# Mutating a minibinder against a PH domain-containing protein

The target is a PH domain-containing protein from Digenea, possibly just one domain of it.

Target sequence: MQKSIRANEHQLYYLVNKARENGLAKLSGNLWKRSLDTGKWQLRYFILYQNLLFYFDGERAERPSGVIFLESSYCEPNVNLKSGRDDKTGGQQGNYFTISYRKEGVRQYDLRADTEEECFMWVDAINGASMRLPHQCPLTT

Starting binder sequence: QDEIEFFDNGGVDLTPEQIESIFAAVLRALRSLKRKKRSLKEAKDFVKIELKLFFGAKSPELLEELNKAKSFDEVIDFLEDLQEEFFKKFRSQ

Predicted complex (target, then binder):
């Protein structure tokens, strides 16, 4: 009954590294990412490549720690500072944002940039990478 | 799921939606490389990733066919055909 296909994770590492070598990353840099397991904020190096958002333990890491698929996501500044209140890494209001999906049970990702300008750049880039119109457009009702 | 975490265990399970995202990313990479006038080798390197990721045992035959391509348009056409054939299996089961 498996819908999924088992793939070699090293080919995904190769994909992001080839994207870096060829100047295809739309945006890259450090962001703080909140761990789901611990609630702690961890510094990660992010590479936005098309609709794939890879993250690494650091810029020098040879392989990514994960990839977030941005198809049908939306990204917005987080004006609710609940997660930021527990952030001991020096975050400022206006630097936080979230990546969310419209489906129930799908994880939300809490992130923080170092500046409000960087936060806006990431929000804009991620929303551009996630471009997909809903099937049921509200304007037609 | 919309995230894959890498645990260094050699394998990951990909959903059809995740495969579509990877396919789209590779195809867009080829179009970007063409616009930037990059080498044909760089384009083929991206296609080889998709071949190895999803076509394993058939990869040598497909790699030989890919190596015959002499232009970006031929590589892009090869990849589009490959992706279409792959997804026919999912639509039919």
């Amino acid at each position: 009954m498996q819908k999924s296909i088992r793939a070699n994770e090293h080919q995904l590492y190769y994909l992001v590294n080839k994207a870096r070598e060829n100047g295809l990353a739309k945006l890259s840099g450090n962001l703080w990412k909140r761990s789901l397991d611990t609630g702690k904020w961890q510094l990660r190096y992010f590479i936005l490549y098309q609709n794939l958002l890879f993250y690494f333990d650091g810029e020098r890491a040879e392989r990514p720690s994960g990839v977030i698929f941005l198809e049908s996501s939306y990204c917005e500044p987080n004006v609710n500072l609940k997660s930021g209140r527990d952030d001991k890494t020096g975050g400022q209001q206006g630097n936080y944002f979230t990546i969310s999906y419209r489906k129930e049970g799908v994880r939300q990702y809490d992130l923080r940039a170092d500046t409000e300008e960087e936060c806006f750049m990431w929000v804009d880039a991620i929303n551009g990478a996630s471009m997909r119109l809903p099937h049921q457009c509200p304007l037609t009702t | 799921q919309d995230e894959i975490e890498f645990f260094d265990n050699g394998g990951v399970d990909l959903t059809p939606e995740q495969i579509e995202s990877i396919f789209a990313a590779v195809l867009r990479a080829l179009r970007s490389l063409k616009r930037k006038k990059r080498s044909l080798k760089e384009a083929k390197d991206f296609v080889k990733i998709e071949l190895k990721l999803f076509f394993g045992a058939k990869s040598p035959e497909l790699l030989e066919e890919l190596n015959k391509a002499k232009s970006f348009d031929e590589v892009i056409d090869f990849l589009e055909d490959l992706q279409e054939e792959f997804f026919k299996k999912f639509r039919s089961q």

Every structure and outcome here is computed, and none rests on a binding measurement.

## Design 1: positions 9 and 38

The starting binder is our first baseline, the design to beat. We put histidine in place of both Asn9, a loop residue grazing target Arg6 and Glu9, and Arg38, which hydrogen-bonds to target Asn22 from another loop. The predicted association deteriorates sharply. No reliable pose emerges, and either mutation could be responsible.

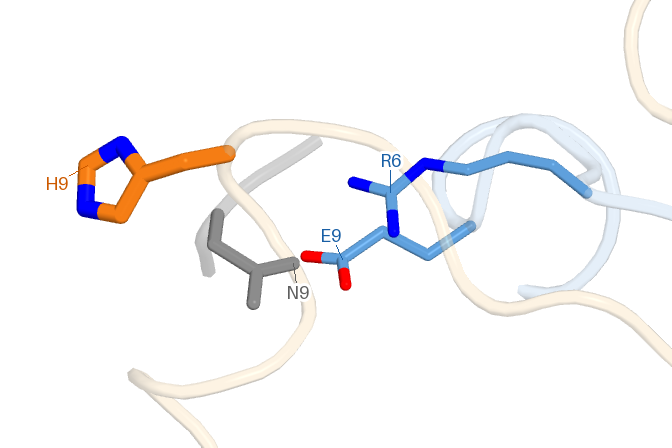
Histidine in place of Asn9, overlaid on the baseline pose near target Arg6 and Glu9, with the old side chain gray, the new one orange and target residues blue. Here and below, any dashes link polar atoms that lie close in one sampled model; some don't hold up in repeat predictions, and the text doesn't count them.

## Design 2: position 53

Next is methionine in place of Leu53, which rests against target Gln11 from helix 2. The modelled complex seems more loosely bound. The binder sits differently, with Met53 against target His10 and its backbone hydrogen-bonded to Asn8. Branched leucine may brace the original arrangement better than flexible methionine.

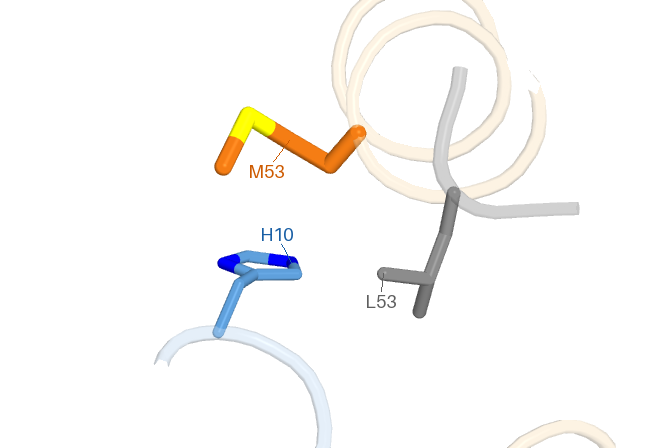
Methionine in place of Leu53 near target His10, with the old binder overlaid on the new pose.

## Design 3: positions 6 and 36

We try tyrosine in place of Phe6 and valine in place of Lys36. In strand 1, Phe6 nestles among target Glu9, Leu12, Tyr13 and Pro64 through Val67; in helix 1, Lys36 hydrogen-bonds to the backbone of target Gly23. If tested, this design should fall far behind the baseline. Its placement is uncertain. The pocket may not accommodate a hydroxyl, but valine also forfeits lysine's hydrogen bond.

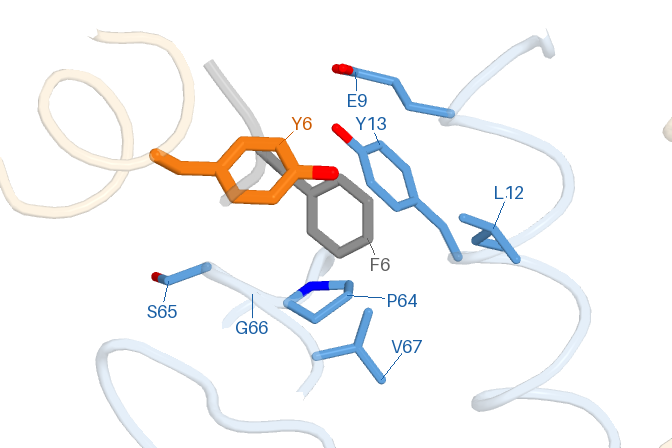
Tyrosine in place of Phe6, overlaid on the baseline pose near target Leu12, Tyr13 and Val67.

## Design 4: positions 6 and 14

This design has threonine in place of the pocket-filling Phe6 and alanine in place of Leu14, which pairs its backbone with target Ile5 and touches Ala7. Our model suggests that the pair severely hinders recognition. It finds no convincing pose, perhaps because both mutations remove hydrophobic bulk from the binder's strands.

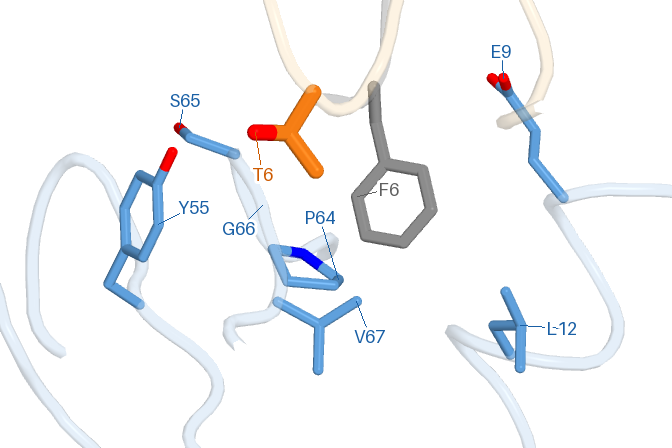
Threonine in place of Phe6, overlaid on the baseline pose near target Leu12, Pro64 and Val67.

## Design 5: positions 3 and 13

We put methionine in place of Glu3 and histidine in place of Asp13. Glu3 forms a salt bridge with target Arg107 and hydrogen bonds with Tyr55 and Tyr109; Asp13 only brushes target Ser4 through Arg6. The computed association weakens. In a different pose, Met3 has no stable partner and His13 grazes target Phe69 and Glu71. Losing the glutamate's polar network is one plausible cause.

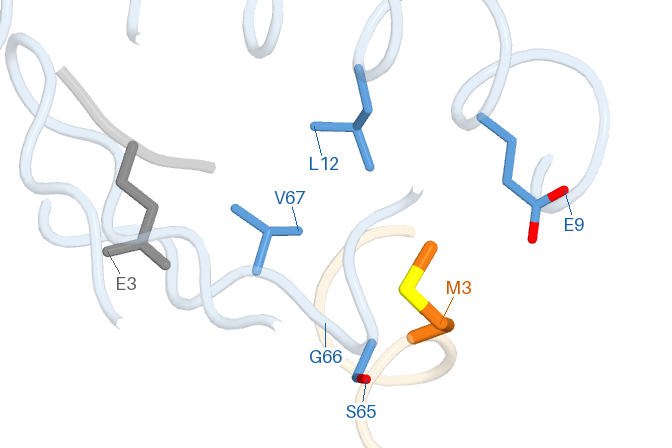
Methionine in place of Glu3 near target Glu9, Leu12 and Val67, with the old binder overlaid on the new pose.

## Design 6: position 11

Here we have serine in place of Gly11, a strand 2 residue in faint contact with target Arg6, Ala7 and Glu9. The predicted complex seems more tightly bound, and this becomes the baseline. Ser11 lies against target Arg6 and hydrogen-bonds to it, while binder Gly10 gains a backbone bond with target Glu9. Serine probably both supplies a polar partner and steadies the strand.

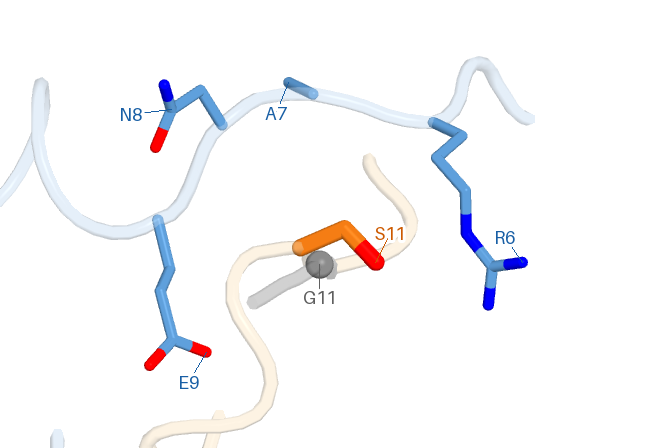
Serine in place of Gly11, beside target Arg6 through Glu9.

## Design 7: position 6

We try leucine in place of Phe6, whose contacts include target Leu12, Tyr13 and Val67. In a test, this design would be expected to trail the baseline. Leu6 keeps the backbone bond to target Ser65 but no longer packs against Leu12 or Val67. Hydrophobicity alone seems insufficient: the pocket apparently suits the larger, flat ring.

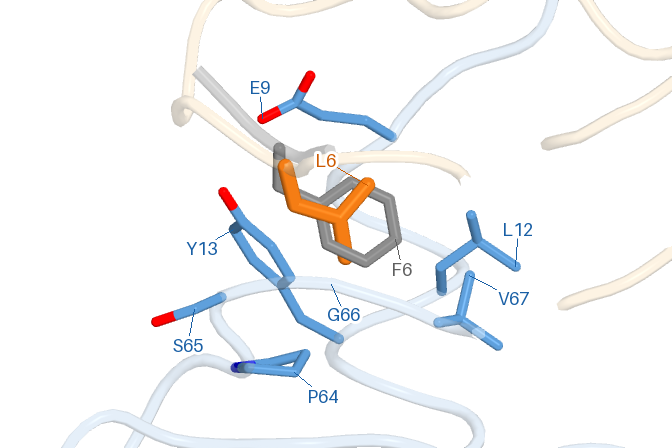
Leucine in place of Phe6, among target Leu12, Tyr13 and Pro64 through Val67.

## Design 8: positions 3 and 28

Next come tyrosine in place of Glu3, now salt-bridged to target Lys33 as well as Arg107, and leucine in place of Arg28, which touches target Gln50 from helix 1. The model suggests much poorer recognition and offers no dependable pose. Tyrosine cannot form those salt bridges, though Leu28 may contribute too.

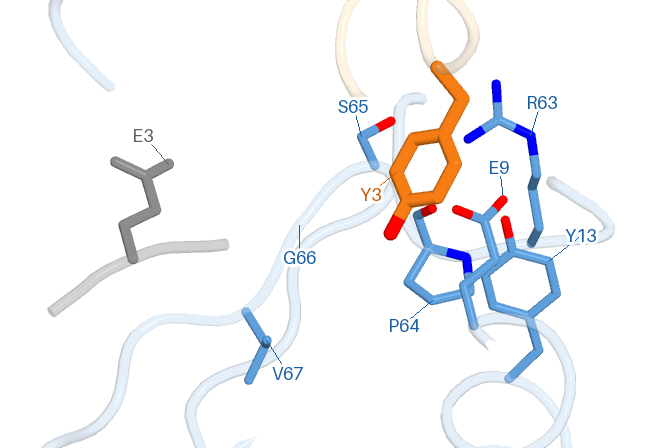
Tyrosine in place of Glu3, overlaid on the baseline pose near target Tyr13 and Arg63 through Val67.

## Design 9: position 8

We put tyrosine in place of Asp8, a loop residue that touches target Arg63 and makes a backbone hydrogen bond to Glu9, despite their like charges. The predicted association deteriorates greatly. Without a trustworthy pose we can only guess why: the loop between the strands may need a small, turn-friendly residue.

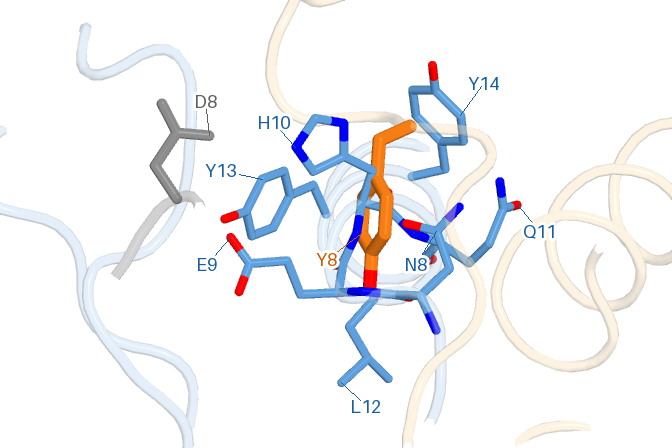
Tyrosine in place of Asp8, overlaid on the baseline pose near target Asn8 through Tyr14.

## Design 10: positions 2 and 3

This design has glutamate in place of Asp2 and lysine in place of the salt-bridging Glu3. Asp2 pairs its backbone with target Phe69 and touches Tyr101 and Val106. The computed complex seems far more loosely bound. No clear pose appears. Target Lys33 and Arg107 would likely repel Lys3, although the mutations are not separated.

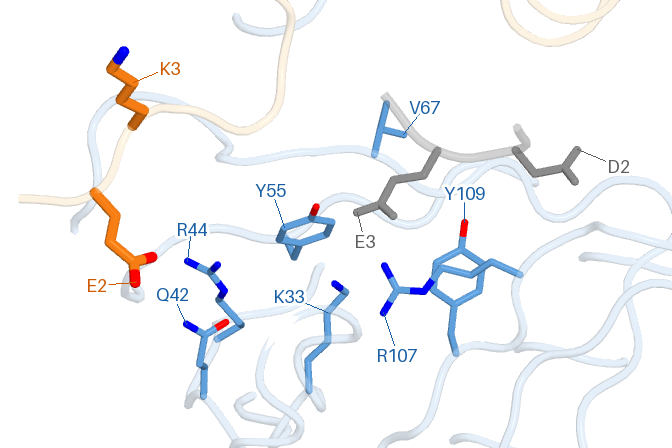
Glutamate in place of Asp2 and lysine in place of Glu3, overlaid on the baseline pose near target Lys33, Tyr55 and Arg107.

## Design 11: positions 3 and 6

We try phenylalanine in place of Glu3 and methionine in place of Phe6, altering both the salt bridges and the pocket contact. If tested, the design should finish well behind the baseline. The binder repositions: Phe3 meets target Glu9, Leu12, Pro64 and Val67, while Met6 only skims Val67. The pocket seems to attract the relocated ring at the expense of the original arrangement.

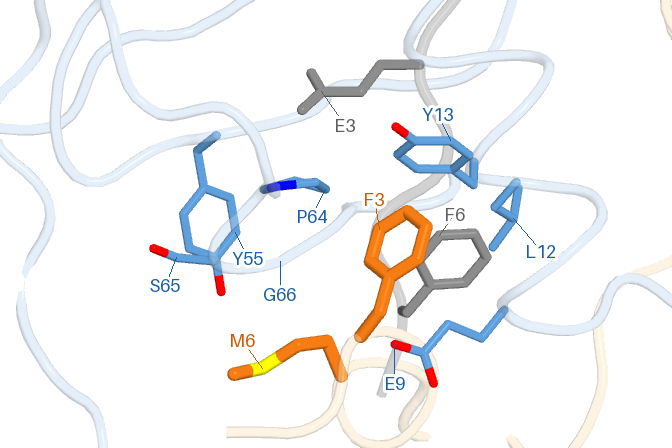
Phenylalanine in place of Glu3 and methionine in place of Phe6 near target Leu12, Tyr13 and Pro64, with the old binder overlaid on the new pose.

## Design 12: positions 14 and 33

Here we have phenylalanine in place of Leu14, next to target Ile5 and Ala7, and lysine in place of Leu33, which lies against target Asn22 and Leu24 from helix 1. Our model suggests that this hinders recognition. Phe14 additionally reaches target Leu52, but Lys33 finds no lasting partner. The pose shifts, and binder Glu3 loses its salt bridge to target Lys33 and its packing against Tyr55 and Ile68. These losses may outweigh the added contacts.

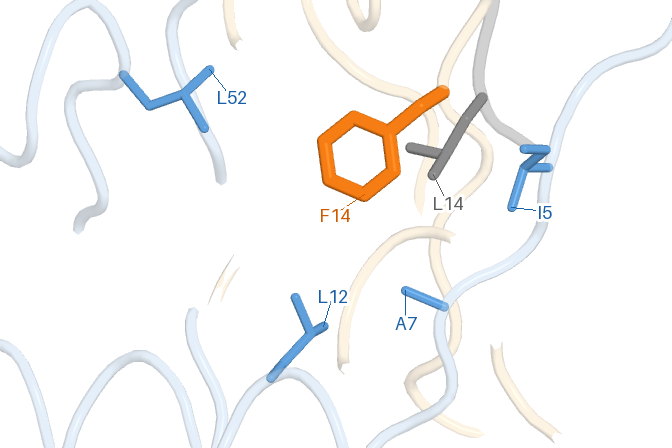
Phenylalanine in place of Leu14, near target Ile5, Ala7 and Leu52.

## Design 13: positions 52 and 90

We put arginine in place of Lys52, which touches target Gln11 from helix 2, and leucine in place of Phe90, which touches target Ile5 from helix 4. The predicted association holds, and we keep the baseline. Arg52 preserves the charge and the contact, while Leu90 only brushes target Gln2 and Ile5. The ring at position 90 appears dispensable.

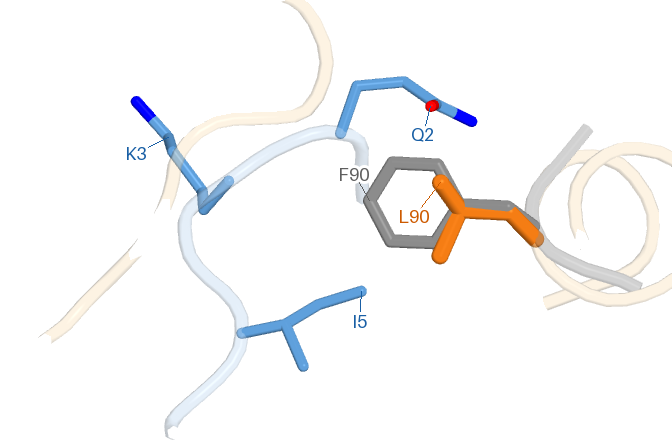
Leucine in place of Phe90, near target Gln2, Lys3 and Ile5.

## Design 14: positions 2 and 90

Next is asparagine in place of Asp2, beside target Phe69, Tyr101 and Val106, with leucine again in place of Phe90, beside target Ile5. The modelled complex seems much more tightly bound, and both mutations enter the baseline. Asn2 retains the Phe69 backbone bond and the Tyr101 contact, and Leu90 rests on Ile5. These contacts do not explain the gain. A neutral amide may suit its nonpolar neighbors, but neither mutation is tried alone.

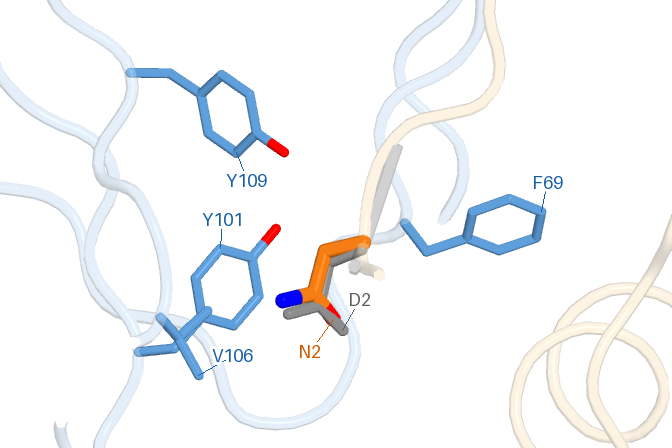
Asparagine in place of Asp2, near target Phe69, Tyr101 and Val106.

## Design 15: position 4

We try valine in place of Ile4, which pairs its backbone with target Val67 and leans on Phe69. If tested, it should come out behind the baseline. Both contacts survive, but binder Glu3 loses its salt bridge to target Arg107, and Phe6 its contact with target Glu9. The shorter side chain may seat strand 1 less well.

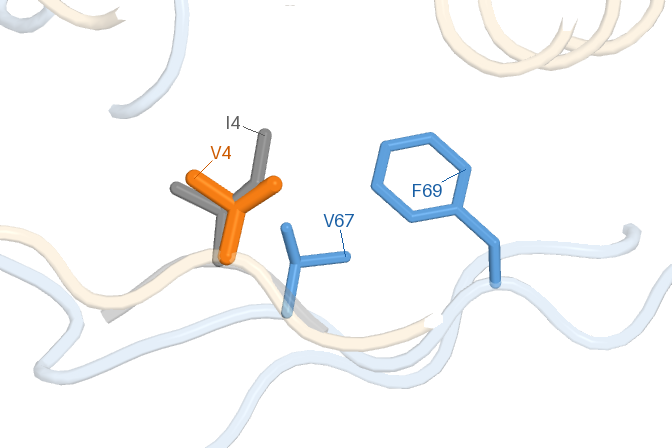
Valine in place of Ile4, beside target Val67 and Phe69.

## Design 16: positions 13 and 19

This design has glutamate in place of Asp13, now salt-bridged to target Arg6, and alanine in place of Ile19, which touches target Ile5 from helix 1. The model suggests essentially unchanged recognition, so the baseline stays. Glu13 lies along Arg6 and hydrogen-bonds to target Ser4. Ala19 scarcely reaches Ile5, but binder Phe54 now packs there and may compensate.

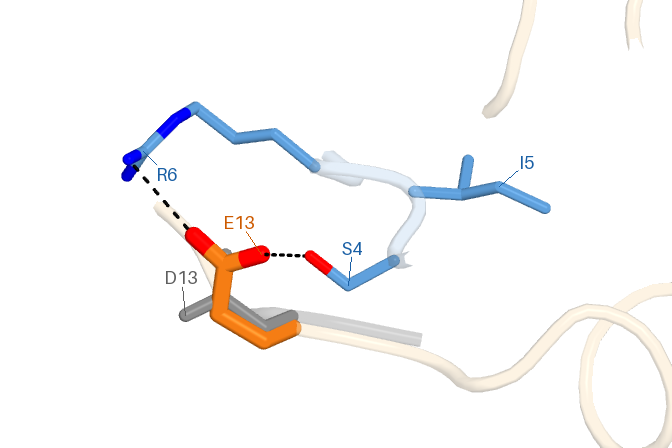
Glutamate in place of Asp13, beside target Ser4, Ile5 and Arg6.

## Design 17: positions 45 and 46

In helix 2, we put isoleucine in place of Asp45, salt-bridged to target Lys18, and aspartate in place of Phe46, which covers target Leu15, Lys18, Ala19 and Leu24. The computed association holds steady, and neither mutation is kept. Ile45 still touches Lys18, and Asp46 hydrogen-bonds to target Tyr49. New polar bonds, including one from binder Ser21 to target Glu71, may offset the losses.

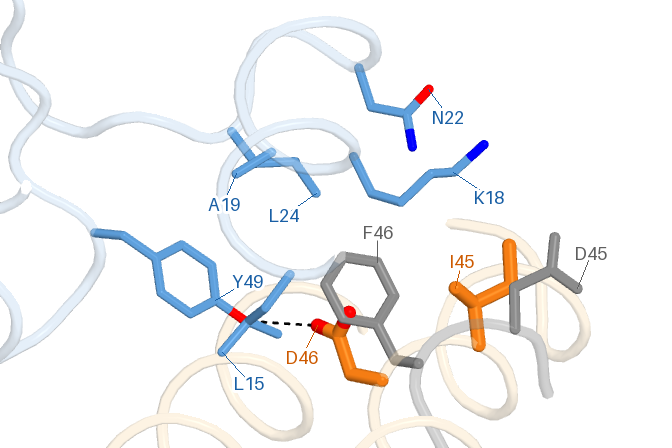
Isoleucine in place of Asp45 and aspartate in place of Phe46, near target Leu15, Lys18 and Tyr49.

## Design 18: positions 29 and 42

Here we have glutamine in place of Ala29, which touches target Tyr49 from helix 1, and isoleucine in place of Glu42, which grazes target Asn22 from helix 2. The predicted complex seems more tightly bound, making this the baseline. Gln29 spans target Leu24 and Tyr49, and Ile42 packs against Asn22. Binder Phe46 gains contact with Tyr49 as Ala25 loses it. Together, the mutations probably fill this patch better.

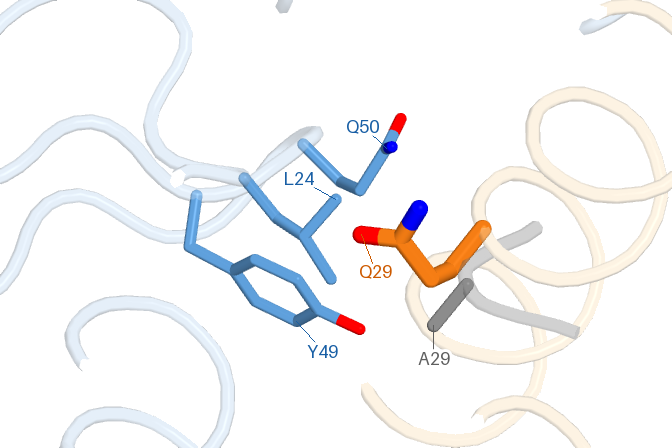
Glutamine in place of Ala29, near target Leu24, Tyr49 and Gln50.

## Design 19: position 12

We try isoleucine in place of Val12, which pairs its backbone with target Ala7 and touches Glu9. If tested, it should come out about level with the baseline, which we keep. Ile12 makes the same contacts, presumably because both branched residues suit a strand.

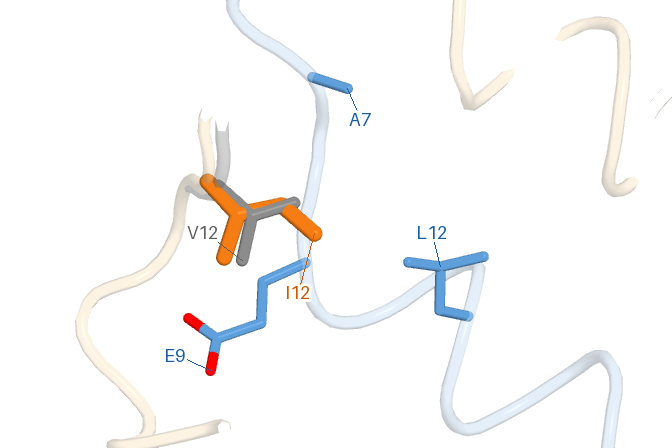
Isoleucine in place of Val12, near target Ala7, Glu9 and Leu12.

## What the predictions favor

Design 18 is the best overall. It carries Asn2, Ser11, Gln29, Ile42 and Leu90, has a confidently modelled interface, and is predicted to bind far better than the starting binder.

Final binder sequence: QNEIEFFDNGSVDLTPEQIESIFAAVLRQLRSLKRKKRSLKIAKDFVKIELKLFFGAKSPELLEELNKAKSFDEVIDFLEDLQEEFFKKLRSQ

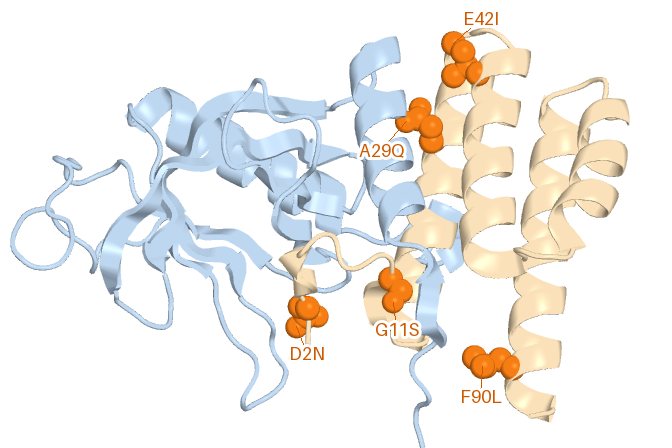
The final complex, with the target pale blue, the binder pale orange and side chains that differ from the start as orange spheres.

The predictions favor a binder that pairs strands with the target along Ser65 to Phe69 and Ile5 to Glu9. In the first strand, they prefer an acid at position 3 facing target Lys33 and Arg107, isoleucine over valine at 4, and phenylalanine at 6 in the pocket by target Leu12 and Val67. In the second, they prefer serine at 11 to hydrogen-bond with target Arg6, and accept valine or isoleucine at 12.

Two further changes are favored as pairs: neutral Asn2 with aliphatic Leu90, and Gln29 with Ile42 packing around target Asn22, Leu24 and Tyr49. Leucine is preferred to methionine at 53, while positions 13, 19, 45, 46 and 52 tolerate the paired mutations tried.

The predictions argue against removing the acid at position 3, replacing Phe6, or putting a bulky ring at 8. They also caution against accepting a new local contact when it comes with a disturbed first strand.